Interviewer: How does a binder grip helices where methionine and leucine lie among polar and charged side chains? That is the problem this YlbF family regulator from Bacillaceae poses for a nanobody.

The target is: MSENLFQAAYYFDKVFRESKEYKSLQRLCNELNTDPEAKQILNQMNHLNSQLQQKQMMGQEIRQQEVEALQNMEAVAQQNEKIKRMMEADHQVNMLLLELNKIISKPLEELYEQLVGNAGSRFR

The starting nanobody is: QVQLVESGGGLVQPGGSLRLSCAASGFDFSYYYMNWVRQPPGKGLEWVSDISPSGGTATYVDSVEGRFTIIRDNDKKMVYLQMTSLKTEDTAVYYCAKDNGGFFFRPIDHEGQGTQVTVSS

Designer: It has to cover the greasy patches while satisfying the polar groups it buries. All structures and binding outcomes here are computed, not measured. Numbering runs sequentially along each chain, without an antibody scheme.

Interviewer: Each trial mutates the parent, the best binder so far. First comes Tyr31→Phe/Pro53→Asn/Ile108→Tyr. Tyr31 touches target Leu52, Gln56 and Leu70, Pro53 shares Leu70, and Ile108 meets target Leu98 and Phe123. Is this a better binder?

Designer: No, it is predicted to be poorer. No reliable pose emerges, so contacts cannot explain why.

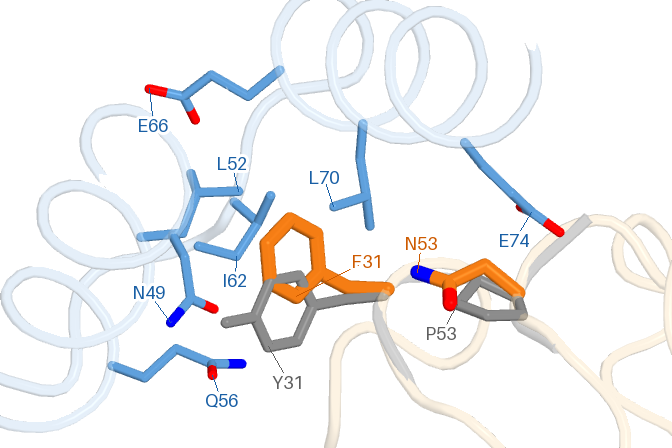
Tyr31→Phe/Pro53→Asn overlaid on the parent's pose, with old side chains gray, new ones orange, and target residues including Leu52, Gln56 and Leu70 blue. In every panel, a dashed line is a polar contact in that particular model; the text goes by what most predictions agree on, which may be fewer bonds.

Interviewer: Tyr31→Lys/Ile108→Leu changes two of those same packing residues. Is binding diminished?

Designer: Yes, predicted binding is diminished, and the pose is uncertain. Lysine's charge may sit badly beside the target's leucines.

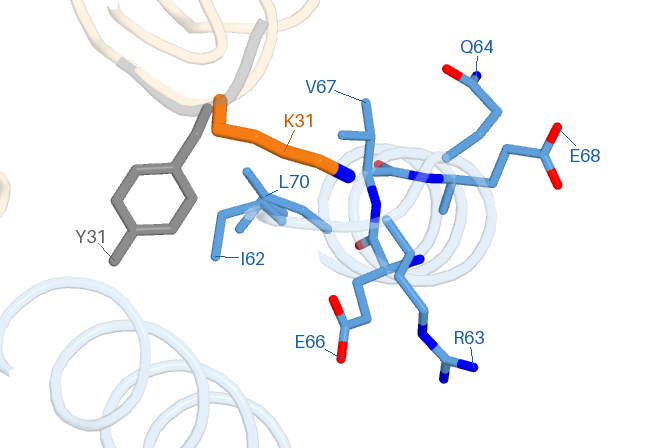
Tyr31→Lys overlaid on the parent's pose near target Ile62, Glu66 and Leu70.

Interviewer: Tyr31→Asn/Asn100→Leu replaces that tyrosine and an asparagine grazing target Gln53 and Gln56. Does binding go down?

Designer: Yes, it is expected to go down, without a dependable pose. Asparagine may be too polar to replace the ring.

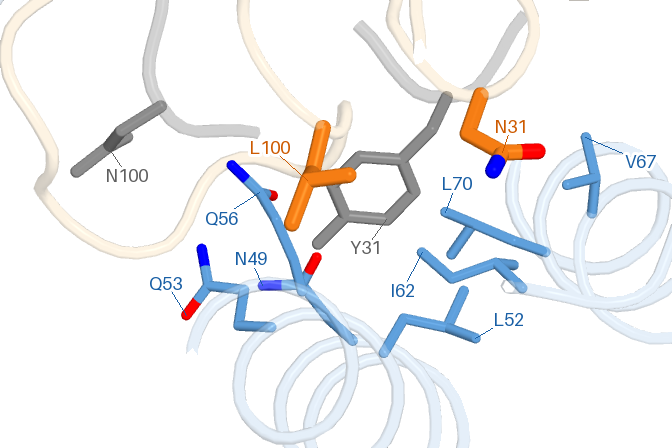
Tyr31→Asn/Asn100→Leu near target Leu52, Gln53 and Gln56.

Interviewer: Classify Tyr31→Leu/Thr57→Leu, which changes the same tyrosine and a threonine that hardly reaches target Glu74 and Gln78.

Designer: Predicted binding is increased, and this becomes the parent. The pose shifts. Leu31 packs against target Gln56, its backbone hydrogen-bonding to Gln53, while Leu57 nestles among target Ala77, Gln78, Lys84 and Met87. Binder Tyr33 also gains Met87. Leucine probably suits this patch because even glutamine and lysine offer hydrocarbon stems, though neither mutation is tested alone.

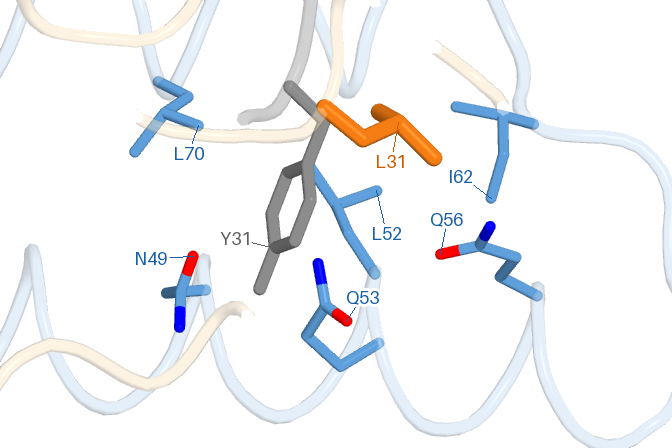
Tyr31→Leu near target Leu52, Gln53 and Gln56.

Interviewer: In Gly56→Ala/Gly101→Asn, Gly56 skims target Glu74, Ala75 and Gln78, and Gly101 has a backbone hydrogen bond to target Asn49. Does this beat the parent?

Designer: Yes, it is the better binder as modelled, and both mutations carry forward. Ala56 rests on target Glu74 and Ala75. Asn101 hydrogen-bonds to target Gln56 and, through its backbone, Gln53, while binder Tyr32 and Leu31 lose their respective bonds to them. The methyl may fill a small gap, and the amide may complement the glutamines.

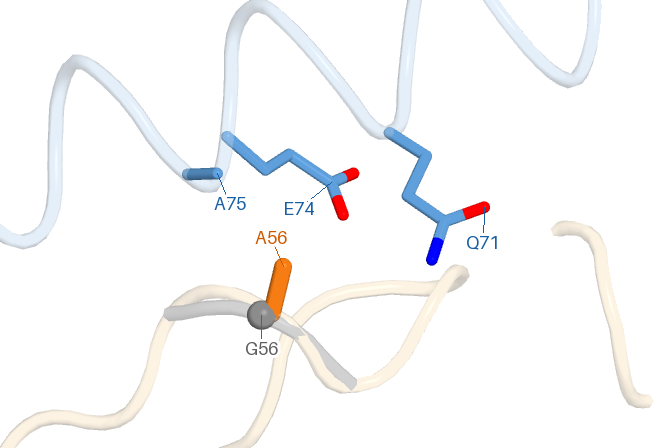
Gly56→Ala beside target Gln71, Glu74 and Ala75.

Interviewer: Leu57→Trp/Asn101→Tyr replaces that glutamine-bonding asparagine and the leucine touching target Glu74, Ala77, Gln78, Lys84 and Met87. Is binding diminished?

Designer: Yes, in the prediction, and the pose moves. Trp57 lies on target Glu74, Ala75 and Gln78, away from Lys84 and Met87. Tyr101 trades hydrogen bonds for packing against target Asn49, Leu52 and Gln53. The rings may be too bulky for the parent's fit.

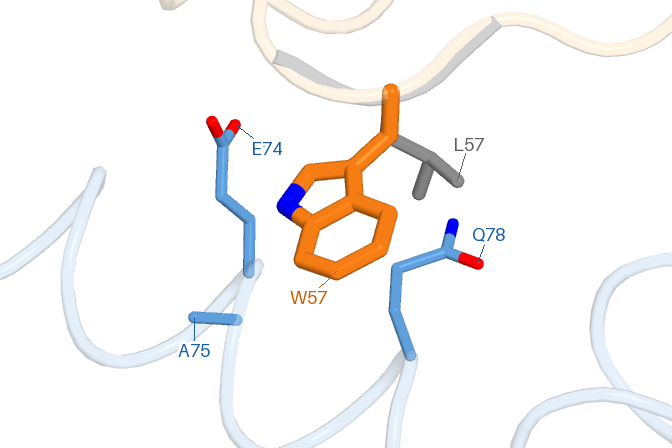
Leu57→Trp near target Glu74, Ala75 and Gln78, with the parent overlaid on the new pose.

Interviewer: Leu57→Gly/Asn101→His/Ile108→Leu alters the same pair, plus the isoleucine on target Phe123. Does binding drop?

Designer: Yes, computed binding drops steeply, with no trustworthy pose. Glycine has no side chain to fill leucine's place, which plausibly contributes.

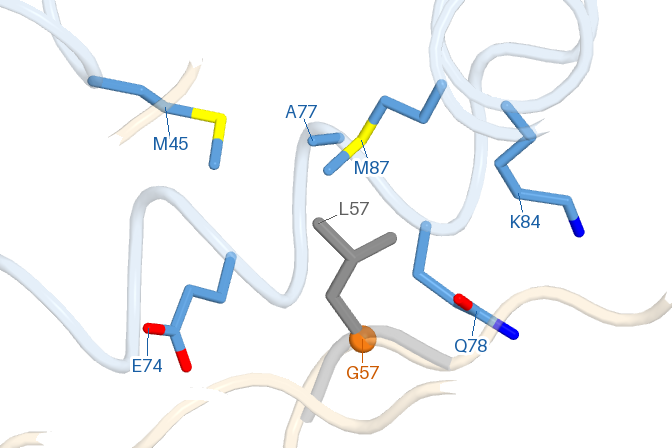
Leu57→Gly overlaid on the parent's pose near target Ala77, Lys84 and Met87.

Interviewer: How would you classify Ala56→Asp/Leu57→Thr/Ile108→Val? It changes that leucine and isoleucine again, and the alanine against target Glu74 and Ala75.

Designer: Predicted binding is greatly decreased, and the pose is unresolved. Aspartate may repel target Glu74, while threonine probably lacks leucine's reach.

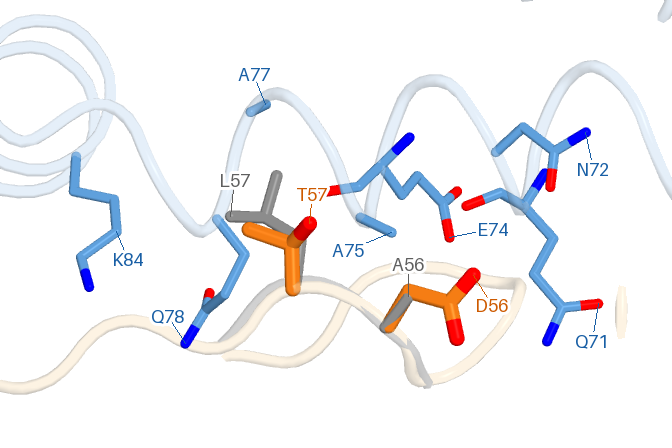
Ala56→Asp/Leu57→Thr overlaid on the parent's pose near target Glu74, Ala75 and Gln78.

Interviewer: Leu57→Ile/Pro107→Thr swaps that well-packed leucine for its isomer and replaces a proline brushing target Asn94. Is this binder better?

Designer: No, it is predicted to be far poorer. Ile57 keeps only target Glu74 and Gln78, binder Tyr33 loses target Met87, and Thr107 still just brushes Asn94. Branching nearer the backbone may spoil the fit, although removing proline could also loosen its loop.

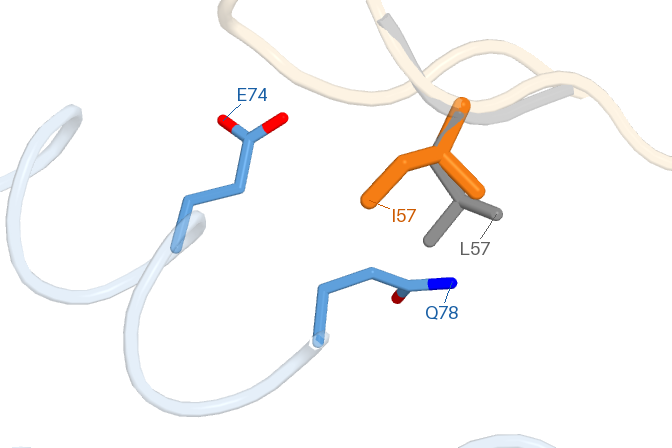
Leu57→Ile near target Glu74 and Gln78, with the parent overlaid on the new pose.

Interviewer: In Tyr33→Val/Gly102→Asn, the tyrosine leans on target Met87, and the glycine scarcely meets target Asn49 and Gln53. Is binding diminished?

Designer: Yes, severely in the model, which cannot place the binder reliably. Valine may fall short of Met87, or the loop may need glycine's flexibility.

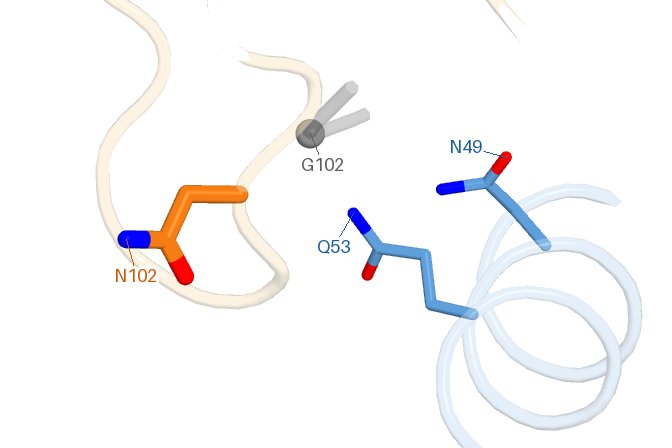
Gly102→Asn overlaid on the parent's pose near target Asn49 and Gln53.

Interviewer: With Leu31→Phe/Thr59→Asp, does binding go down? Leu31 contacts target Gln56 and Ile62, and Thr59 contacts target Lys84 and Met87.

Designer: Yes, predicted binding falls sharply. In a shifted pose, Phe31 keeps those contacts and adds target Leu52, but Asp59 merely grazes target Gln78. A carboxylate may be unwelcome beside Met87, despite the nearby lysine.

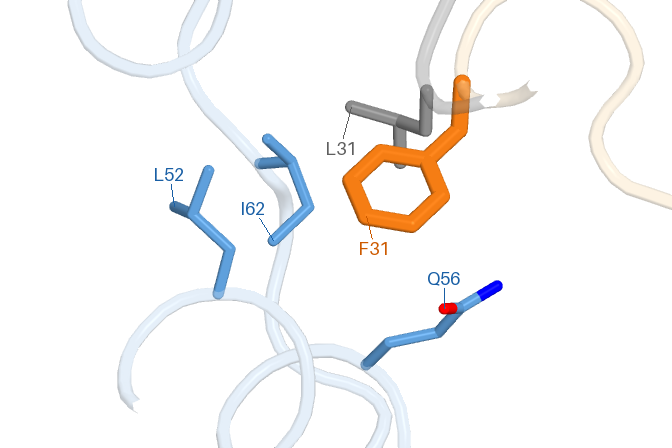
Leu31→Phe beside target Leu52, Gln56 and Ile62.

Interviewer: Classify Asn35→His/Ser52→Arg/Ser54→Arg. Asn35 lightly touches target His91, and both serines hydrogen-bond to target Glu74.

Designer: Computed binding is greatly decreased, and the pose shifts. Arg52 forms a salt bridge with Glu74, but Arg54 only skims target Ile62 and Val67, and His35 has no stable partner. One charge pair apparently cannot replace the close fit of small hydroxyls.

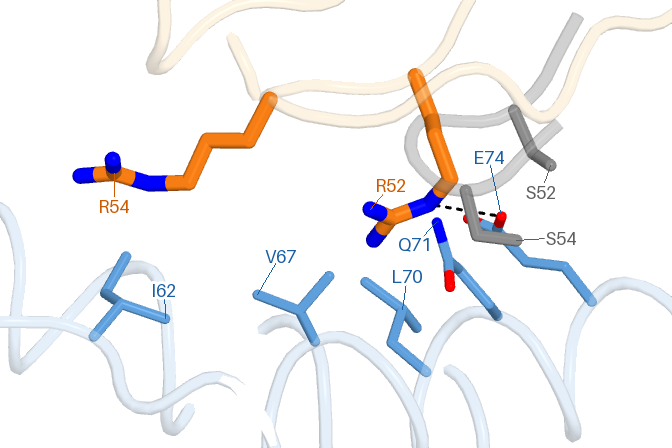
Ser52→Arg/Ser54→Arg near target Val67, Leu70 and Glu74.

Interviewer: Leu31→Gly/Ala56→Gly removes one side chain touching target Gln56 and Ile62, and another touching Glu74 and Ala75. Is that a better binder?

Designer: No, a poorer one by prediction. Both glycines make only glancing contact, and binder Ser54 loses its backbone bond to target Glu74. Lost packing and floppier loops could both contribute.

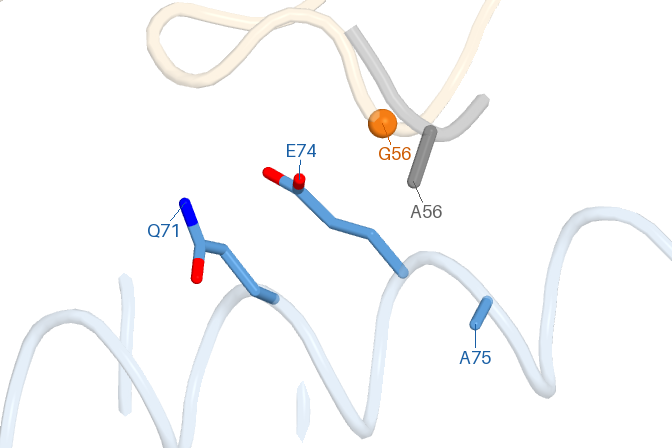
Ala56→Gly beside target Gln71, Glu74 and Ala75.

Interviewer: Leu31→Asn/Gly55→Leu changes the same leucine and a glycine at the fringe of target Glu74. Is binding diminished?

Designer: Yes, expected binding is much diminished, with no convincing pose. Asparagine may suit target Ile62 poorly, and Leu55 could strain the turn carrying the binder's serines.

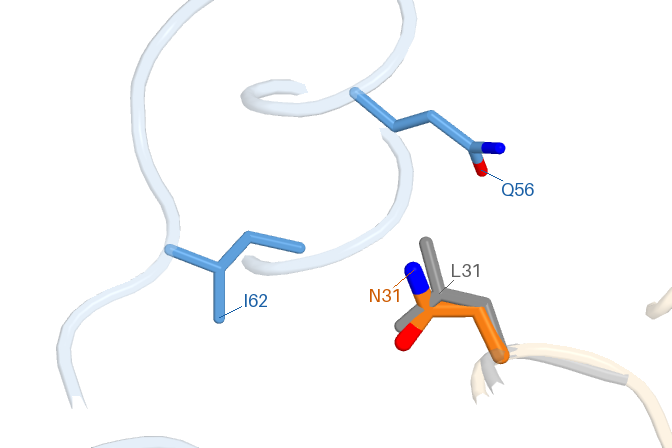
Leu31→Asn overlaid on the parent's pose near target Gln56 and Ile62.

Interviewer: Tyr33→Arg/Ala56→Val/Asn101→Phe replaces residues that pack against target Met87, rest on Glu74 and Ala75, and bond to Gln53 and Gln56, respectively. Does binding go down?

Designer: Yes, a long way in the prediction. Arg33 hardly engages target Met87, Val56 trades its packing for a backbone bond to target Gln78, and Phe101 lies against target Leu52 and Gln53 without hydrogen bonds. Putting charge by methionine and a bare ring by glutamines probably mismatches both patches.

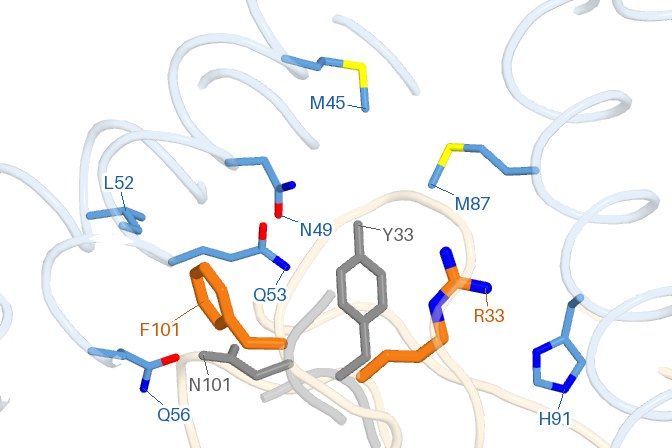
Tyr33→Arg/Asn101→Phe near target Leu52, Gln53 and Met87.

Interviewer: Classify Ala58→Thr/Phe104→Val/Ile108→Leu. Ala58's backbone bonds to target Gln78, Phe104 touches target Leu42 and Met86, and Ile108 touches target Phe123.

Designer: Predicted binding is increased, so these mutations are kept. Thr58's backbone bonds to target Gln78 and Lys84, Val104 retains Met86, and Leu108 retains Phe123. Binder Leu57 gains target Met45, although binder Asn101 loses its Gln56 bond and Phe103 loses target Met45 and Asn49. The added backbone bond may help, but no mutation can be credited alone.

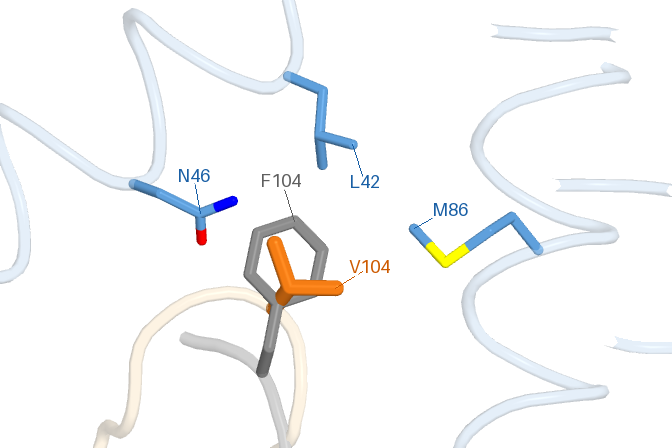
Phe104→Val near target Leu42, Asn46 and Met86.

Interviewer: Which design is best overall?

Designer: That one, carrying Tyr31→Leu/Gly56→Ala/Thr57→Leu/Ala58→Thr/Gly101→Asn/Phe104→Val/Ile108→Leu. It is predicted to bind far better than the start, with moderate confidence in its interface.

Its sequence is: QVQLVESGGGLVQPGGSLRLSCAASGFDFSLYYMNWVRQPPGKGLEWVSDISPSGALTTYVDSVEGRFTIIRDNDKKMVYLQMTSLKTEDTAVYYCAKDNNGFVFRPLDHEGQGTQVTVSS

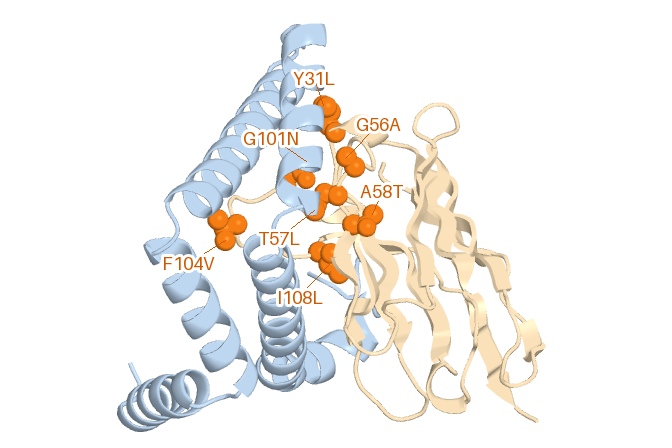
The final complex, with the target pale blue, the binder pale orange, and mutated side chains as orange spheres.

Interviewer: What does this target want from a binder?

Designer: The predictions favor leucine at binder position 57, reaching toward target Ala77, Lys84 and Met87, with binder Tyr33 and Thr59 sharing that methionine. Around target Glu74 they favor small residues: serines at 52 and 54 for hydrogen bonds, and alanine at 56 for packing. They also favor leucine at 31 against target Gln56 and Ile62, and asparagine at 101 near the target's glutamines. Binder Trp47 and Asp50 hold target His91, while binder Leu45, Leu108 and Glu111 engage the tail around target Arg122 and Phe123.

Because the mutations come in groups, each preference is an inference. Still, the predictions argue against charge at 33, 56 or 59, arginines in place of the serines, rings at 101, and replacing glycine at 55 or 102. At 31 and 57, they favor leucine's shape over simply adding or removing bulk.